# Editing a minibinder against a zinc/iron-chelating domain

The target is a zinc/iron-chelating domain-containing protein from Verrucomicrobiota.

Target sequence: MLPLPPIFRARFHSTRASTASVPPPRVKATLPDALCLHCGLCCDGTLFRDVELVPADDASKLRALGLPIPAARVESRPLRFLQPCTALCADLRCRVYSDRPVRCREFECALFKAVAAGKVESTAALKVIRQTRQQAEKVRRLLHELGDSGERVSLARRFKRLKRKFDVGELPDGLDAETAYDRFAELCLAVHELDMRLRTKFHPDPSDG

Starting binder: MDEDLELMKDVVRYMKRKAEKTNSPEAIEAYEYAEGLIATYPLRENKAEALREFLEVLRWFIEYHREREEEGEER

Folding the sequences together gives this model.
Amino acid sequence: MLPLPPIFRARFHSTRASTASVPPPRVKATLPDALCLHCGLCCDGTLFRDVELVPADDASKLRALGLPIPAARVESRPLRFLQPCTALCADLRCRVYSDRPVRCREFECALFKAVAAGKVESTAALKVIRQTRQQAEKVRRLLHELGDSGERVSLARRFKRLKRKFDVGELPDGLDAETAYDRFAELCLAVHELDMRLRTKFHPDPSDG
Amino acid sequence: MDEDLELMKDVVRYMKRKAEKTNSPEAIEAYEYAEGLIATYPLRENKAEALREFLEVLRWFIEYHREREEEGEER
Repeated sequence: MLPLPPIFRARFHSTRASTASVPPPRVKATLPDALCLHCGLCCDGTLFRDVELVPADDASKLRALGLPIPAARVESRPLRFLQPCTALCADLRCRVYSDRPVRCREFECALFKAVAAGKVESTAALKVIRQTRQQAEKVRRLLHELGDSGERVSLARRFKRLKRKFDVGELPDGLDAETAYDRFAELCLAVHELDMRLRTKFHPDPSDG
Repeated sequence: MDEDLELMKDVVRYMKRKAEKTNSPEAIEAYEYAEGLIATYPLRENKAEALREFLEVLRWFIEYHREREEEGEER
């Protein structure tokens, strides 16, 4: 194991956080739906790429309500629609809330669960939501500045598409190469920082099961 | 994990180009450290830690050059 340069290690060894283990809650308490009305991250293509339908979902009804669900399955694969979800309104309400797909109704993010268990206050959770939405908007801004105009697919797909263009030297019009690569490096960092925040605050913690 | 390694290689290529242009000993050291992380990455038992270390170097590298560009513009 070769040591890293001391000057470099010392400059970067400043933060180490560990989460305390928490026993799983066994509550059927009503969770505060108001958090999700201020969030939108599980619907806007930030947390997920798509919504997969299960057999219990009424695909015809959901399609009639405006969700872009294909008319027929391909090779027995489940039907799904891409995010950002067309039912997510500008005020972050779901236009089809009472008819949401099963996966949407059953999903409870880690932040939602923490508030329901009394481990995080609602005001603190709203701050986490605001900060995470700001990080997602930073990623969107960088994608736009680098020429990605694909609003109908998830952030992850937008980034992958842009990275593929950079891999083959296809740079955005209107930026010199140095600026384009500087912005791309900033985007890479922002994407990974967003992913780390989503994994720690929103995705279920593997240790909590 | 191949996806993470592919991303790291692209970023190191950028870091090399930028460090050579600015000819800064600190930036060159950062690029060489990042290159070492890539070289040993397939052998690391904890790939998540290796990726975290790489991202910390990238963060430092970006901030370092932003500060130097701001100082040069004040002249």

All structures and binding outcomes here are computed, not measured.

## Binder helices 1 and 2

The first candidate has aspartate in place of the binder's Val11, which packs on the target's Cys188, and alanine in place of Glu29, which rests on the target's Pro5. With these edits, the binder is predicted to bind much more strongly, and it becomes the best design so far. Asp11 hydrogen-bonds to the target's His192, while Ala29 makes no steady contact. A carboxylate suits a histidine neighbour, which may explain the gain, though the edits come together.

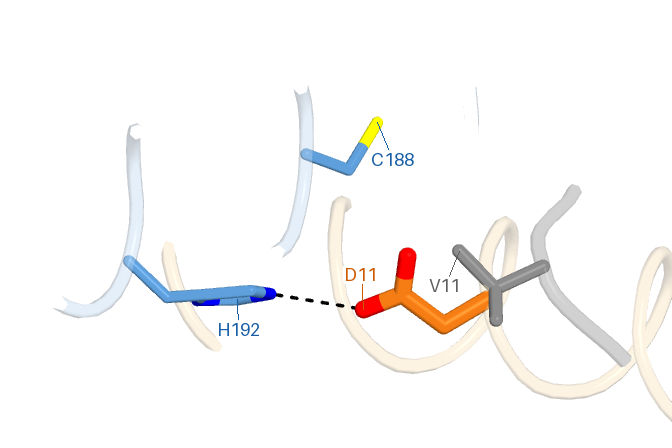
Aspartate in place of Val11 near Cys188 and His192, with the old side chain gray, the new one orange and target residues blue. Throughout, dashed lines are the polar contacts of just the one model drawn; the description keeps to bonds found in a majority of the models.

Next come alanine in place of Glu20 and glutamate in place of Ala29, where neither old residue steadily touches the target. With both included, predicted binding tracks the best design so far closely. The pose shifts, but neither position gains a contact. Since restoring Glu29 seems harmless, Asp11 is the likelier source of the earlier gain.

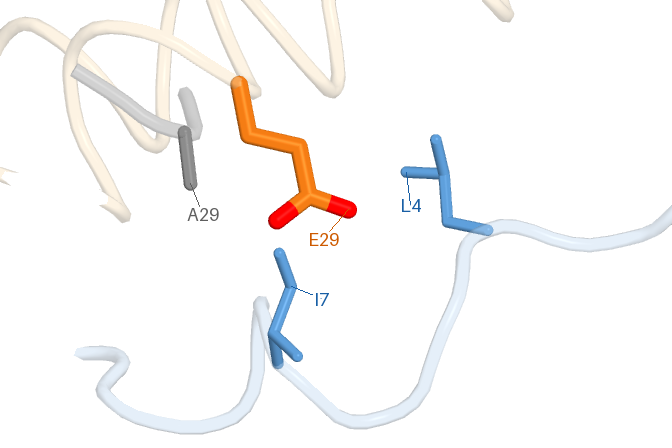
Glutamate in place of Ala29, with the target's Leu4 and Ile7.

## Binder helix 3 and the target's Leu189

This candidate has lysine in place of Met8, isoleucine in place of Lys21, phenylalanine in place of Tyr33 and alanine in place of Leu58. Met8 grazes the target's His192, Lys21 pairs with its Glu178, Leu58 packs on its Leu189, and Tyr33 has no steady partner. Modelled binding drops sharply, and no reliable pose emerges. Losing a salt bridge and shrinking a hydrophobic contact are both plausible causes.

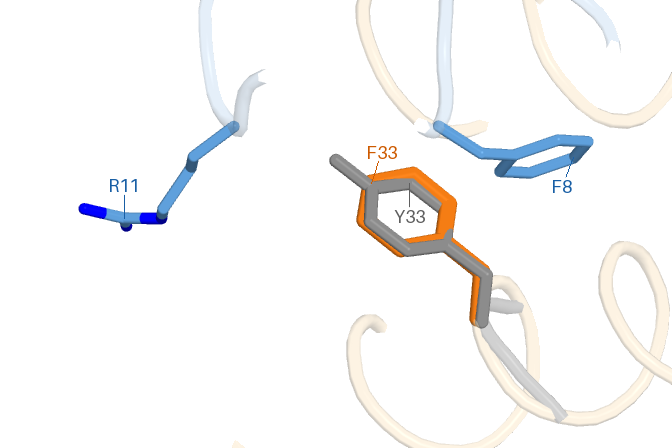
Phenylalanine in place of Tyr33, laid onto the earlier pose, with the target's Phe8 and Arg11.

Now glycine replaces Arg52, valine replaces Leu55, and phenylalanine replaces both Glu53 and Arg59. Arg52 lies on the target's Met196, Leu55 on its Leu189 and His192, and Arg59 on its Leu189 while forming a salt bridge with its Glu193. Glu53 makes no steady contact. This variant is expected to show far weaker binding than the best design so far. Its placement is uncertain, but phenylalanine cannot keep the salt bridge, and glycine tends to destabilize helices.

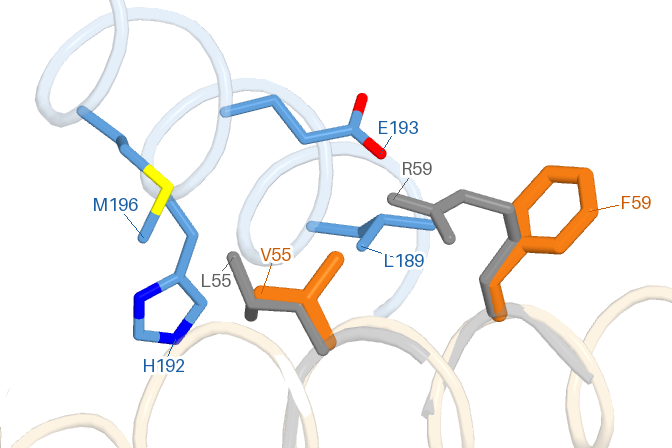
Valine in place of Leu55 and phenylalanine in place of Arg59, laid onto the earlier pose, with the target's Leu189, His192, Glu193 and Met196.

Tryptophan in place of Asp4 comes with tyrosine in place of Arg59. The old residues form salt bridges with the target's Arg199 and Glu193, respectively. The predicted result is a large setback, with no dependable pose. Aromatic rings may be poor substitutes where the target offers a charged partner.

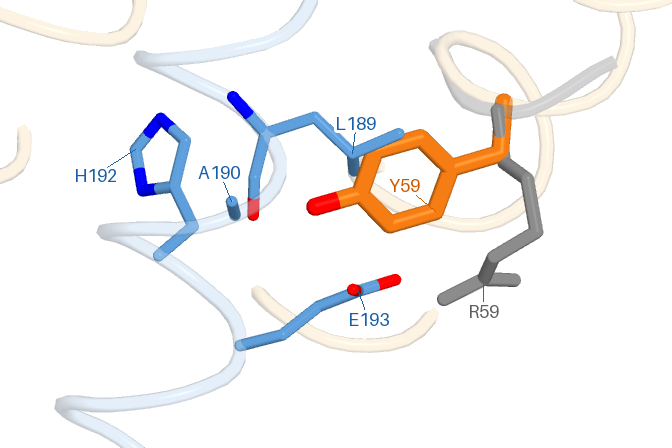
Tyrosine in place of Arg59, laid onto the earlier pose, with the target's Leu189, Ala190, His192 and Glu193.

Another candidate has leucine in place of Met8, lysine in place of Arg17, and asparagine in place of both Glu53 and Arg59. Apart from Arg59, these contribute little contact: Met8 and Arg17 just brush the target's His192 and Tyr181. The edits make predicted binding much weaker, and the pose is again unresolved. Suspicion falls on position 59, since asparagine has neither arginine's reach nor its charge.

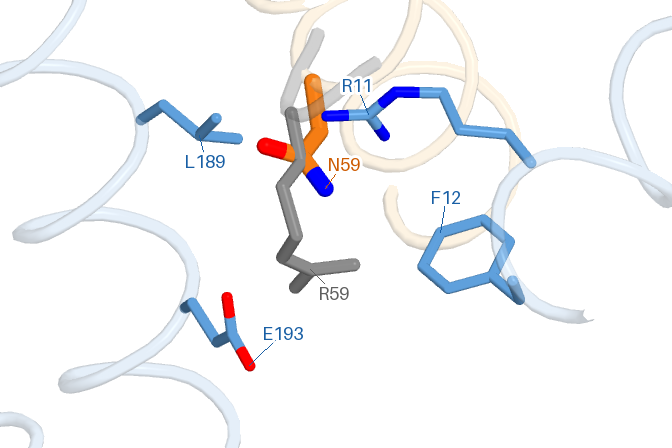
Asparagine in place of Arg59, with the target's Arg11, Phe12, Leu189 and Glu193.

Here leucine replaces Asp4, aspartate replaces Tyr33, and lysine replaces both Leu55 and Arg59. That alters the partners of the target's Arg199, Leu189, His192 and Glu193. So edited, the binder is expected to bind far less strongly, and it finds no trustworthy pose. Keeping a positive charge at 59 does not suffice in this company. Arginine's shape may matter, or Lys55 may bring a charge into a hydrophobic contact.

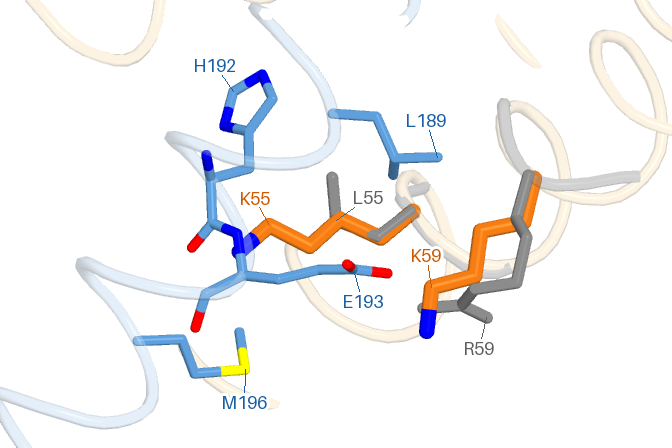
Lysines in place of Leu55 and Arg59, laid onto the earlier pose, with the target's Leu189, His192, Glu193 and Met196.

## The target's N-terminal stretch and acidic patch

Tyrosine in place of Glu53, which has no steady partner, accompanies lysine in place of Arg66, which pairs with the target's Glu186. With these included, the binder is predicted to roughly match the best design so far. Lys66 keeps the salt bridge, Tyr53 packs on the target's Leu4, and the binder's Trp60 moves from the target's Pro5 to its Arg11. An extra contact on this stretch seems to add little.

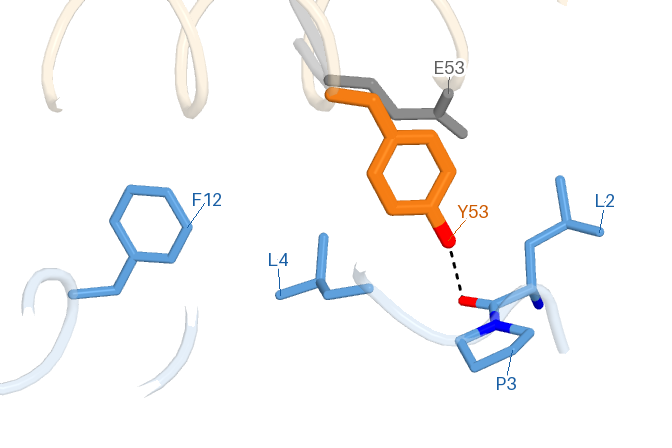
Tyrosine in place of Glu53, with the target's Leu2, Pro3, Leu4 and Phe12.

The next edits are methionine in place of Trp60, which rests on the target's Pro5, and histidine in place of Glu69, which sits near its like-charged Glu178 and Asp182. Modelled binding holds steady. Neither new residue makes a lasting contact. Perhaps the packing and the repulsion are both minor, or their losses cancel.

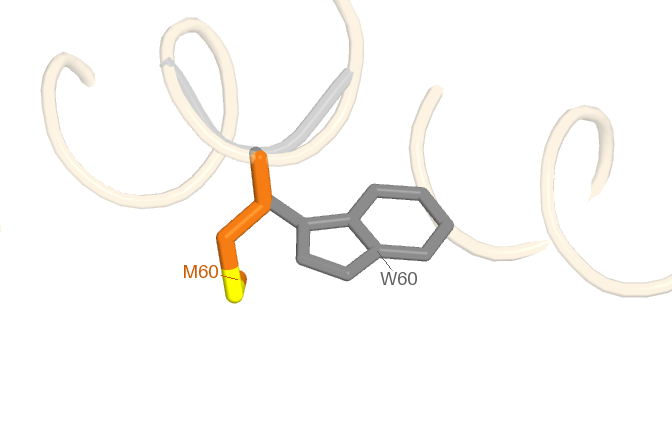
Methionine in place of Trp60, with the old binder laid onto the new pose and no target residue close enough to draw.

## From the target's Ala185 to Arg199

Glutamate now replaces both Tyr33, which has no steady contact, and Leu51, which packs on the target's Met196. This variant is predicted to show weaker binding than the best design so far. Glu51 still touches Met196 and gains a salt bridge with the target's Arg199, while Glu33 stays unpartnered. However, the pose shifts, and the binder's Leu7, Leu55 and Trp60 slip off the target's Cys188, Leu189 and Pro5. The new bridge apparently does not repay the lost packing.

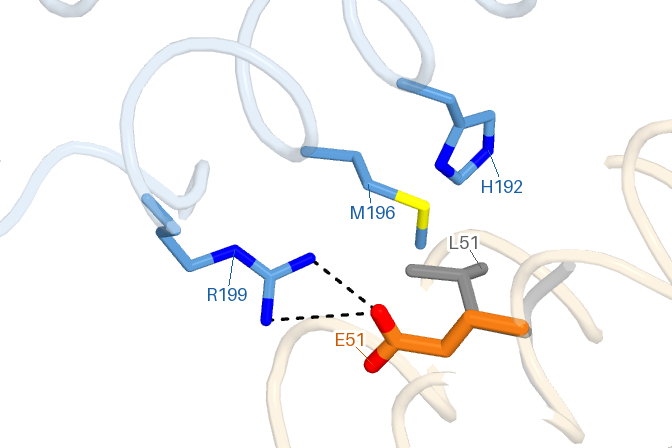
Glutamate in place of Leu51, with the target's His192, Met196 and Arg199.

Aspartate in place of Glu26, which grazes the target's Pro5, comes with lysine in place of Arg68, which makes no steady contact. The prediction is a neutral change. Neither new residue engages the target, and the pose shifts, taking the binder's Leu7 and Trp60 off the target's Cys188 and Pro5. Those contacts therefore look dispensable, which points to Leu55's lost contact or the glutamates themselves in the previous candidate.

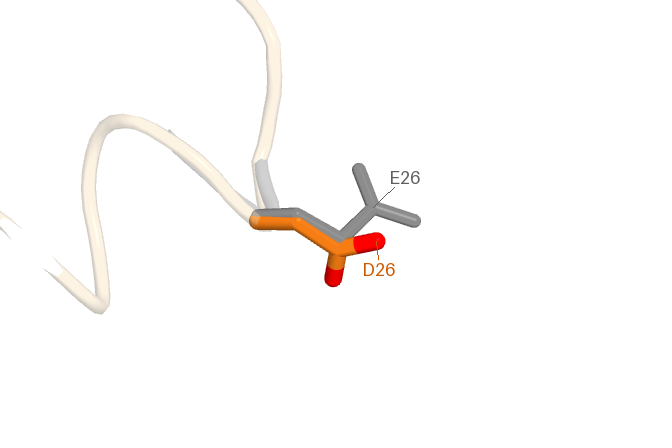
Aspartate in place of Glu26, with the old binder laid onto the new pose and no target residue close enough to draw.

This candidate has aspartate in place of Leu51, beside the target's Met196, and phenylalanine in place of Ile62, which packs on its Ala185, Glu186 and Leu189. The pair makes predicted binding far weaker and leaves the pose undetermined. A short acid may cover methionine poorly, and a ring may not fit the isoleucine's space.

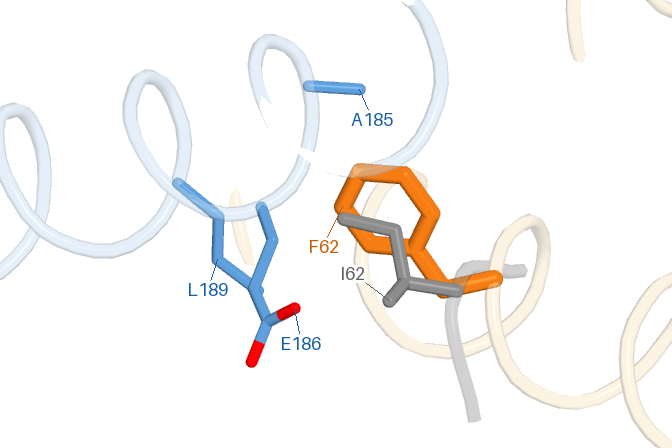
Phenylalanine in place of Ile62, with the target's Ala185, Glu186 and Leu189.

Next, phenylalanine replaces Tyr64 and tyrosine replaces Arg68, neither of which steadily touches the target. With these edits, the binder is expected to bind about as strongly. The new rings find no partner either, so both positions probably lie outside the interface.

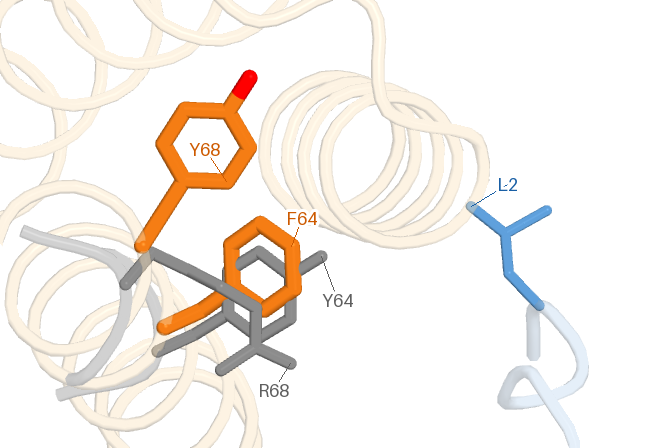
Phenylalanine in place of Tyr64 and tyrosine in place of Arg68, with the target's Leu2.

Now asparagine replaces Asp4, aspartate replaces Glu26, phenylalanine replaces Tyr33 and valine replaces Leu55. Asp4 pairs with the target's Arg199, Glu26 brushes its Pro5, Leu55 packs on its Leu189 and His192, and Tyr33 is unpartnered. With all four included, predicted binding stays close to the best design so far. Asn4 only grazes the target's Asp195 and Arg199, and Val55 packs on its His192 and Met196. The Asp4 bridge thus seems optional, and Phe33 and Val55 are unlikely to explain the earlier losses alone.

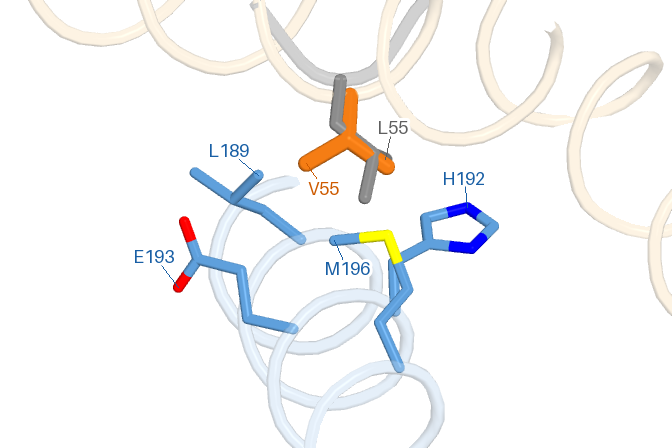
Valine in place of Leu55, with the target's Leu189, His192, Glu193 and Met196.

The following candidate has valine in place of Asp2, tyrosine in place of Leu51, isoleucine in place of Leu55 and phenylalanine in place of Leu58. Asp2 has no steady contact, while the leucines cover the target's Leu189, His192 and Met196. Modelled binding rises, making this the best design so far. Val2 packs on the target's Phe159 and Lys160. Tyr51 hydrogen-bonds to the target's His192 and lies against its Met196 and Arg199, with Ile55 also on His192 and Met196. Phe58 spreads across the target's Ala185, Cys188, Leu189 and His192. Fuller coverage of this largely nonpolar helix face probably helps, though no edit can claim the credit alone.

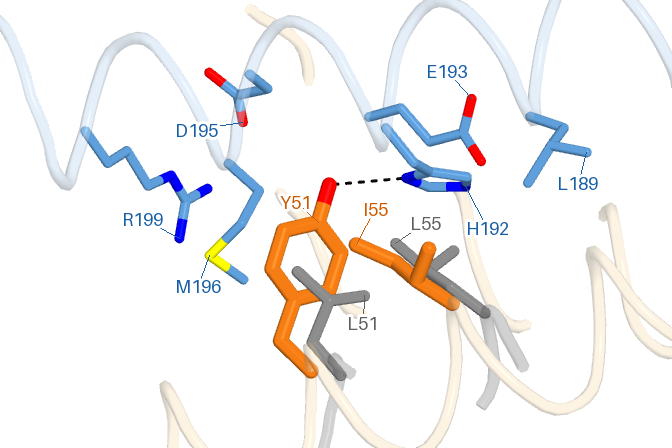
Tyrosine in place of Leu51 and isoleucine in place of Leu55, with the target's Leu189, His192, Glu193, Asp195, Met196 and Arg199.

On that new background, tyrosine replaces Lys18, proline replaces Ala29, phenylalanine replaces Arg52 and valine replaces Ile62. Lys18 pairs with the target's Glu178 and Asp182, Ala29 now touches its Pro5, Arg52 its Met196, and Ile62 its Ala185 and Leu189. This variant is expected to show far weaker binding than the best design so far. No convincing pose appears. Lost charge pairing, a proline within a helix and reduced packing could each contribute.

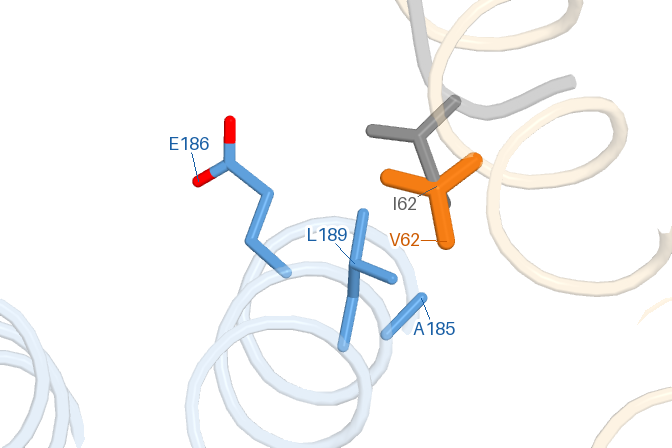
Valine in place of Ile62, with the target's Ala185, Glu186 and Leu189.

## Around the target's Lys163 and Cys188

Phenylalanine replaces Leu7, which packs on the target's Phe159, Lys163 and His192. Alongside it, methionine replaces Val57, arginine replaces Trp60 and glutamate replaces Arg66, which touch the target's Phe8, Ile7 and, lightly, Glu186. The predicted result is a large setback. Phe7 trades the target's Lys163 for its Cys188 and Val191, while the binder's Phe58 loses Cys188, suggesting that the rings compete. Met57 and Arg60 make no steady contact, and Glu66 probably repels the target's Glu186.

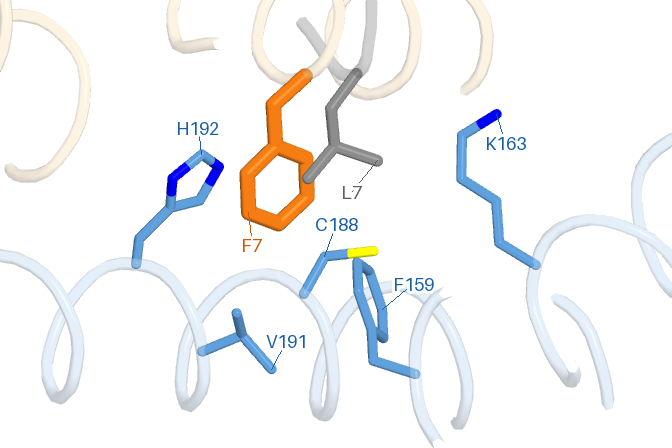
Phenylalanine in place of Leu7, with the target's Phe159, Lys163, Cys188, Val191 and His192.

Glutamate in place of Asp10, which pairs with the target's Lys163, comes with leucine in place of Asp11, which hydrogen-bonds to its His192. These edits make predicted binding weaker. Glu10 keeps the salt bridge, but Leu11 packs on the target's Cys188, as valine originally did. The pose shifts, and the binder's Tyr51 leaves the target's Met196 and Arg199. This again suggests that position 11 is better spent on a polar partner for the histidine.

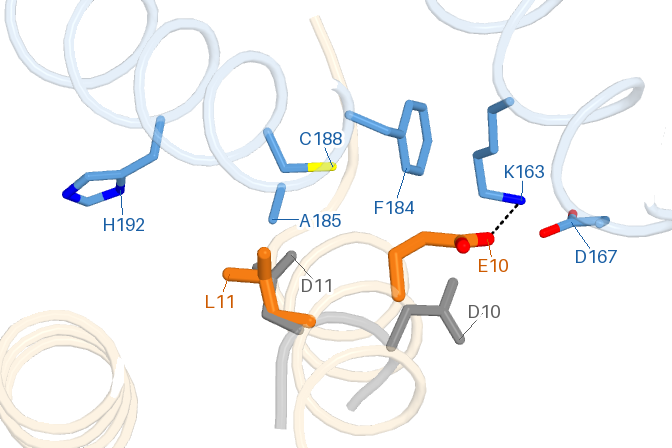
Glutamate in place of Asp10 and leucine in place of Asp11, with the target's Lys163, Asp167, Phe184, Ala185, Cys188 and His192.

## What this target wants

The best design overall carries Val2, Asp11, Ala29, Tyr51, Ile55 and Phe58, and is predicted to bind far better than the start.

Final binder: MVEDLELMKDDVRYMKRKAEKTNSPEAIAAYEYAEGLIATYPLRENKAEAYREFIEVFRWFIEYHREREEEGEER

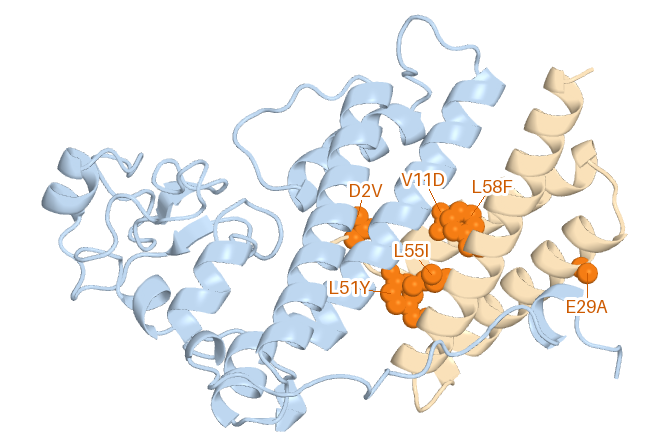
The whole final complex, target pale blue and binder pale orange, with side chains that differ from the start as orange spheres.

The predictions favor covering the target's helix from Ala185 to Arg199 while giving its His192 hydrogen-bond partners. On the binder, that means aspartate at 11, tyrosine at 51, a branched hydrophobe at 55, phenylalanine at 58 and isoleucine at 62, with Val2 and Leu7 against the target's Phe159.

They also favor keeping Arg59 opposite the target's Glu193, and Lys18 and Lys21 at its acidic patch around Glu178. Every candidate that replaces one of these fares much worse in the model, although always alongside other edits.

With the same caveat, the predictions argue against acids at binder positions 51 and 66, a hydrophobe at 11, alanine at 58, resizing 62, and a ring at 7 beside Phe58. Positions 20, 26, 64 and 68 appear to leave more freedom.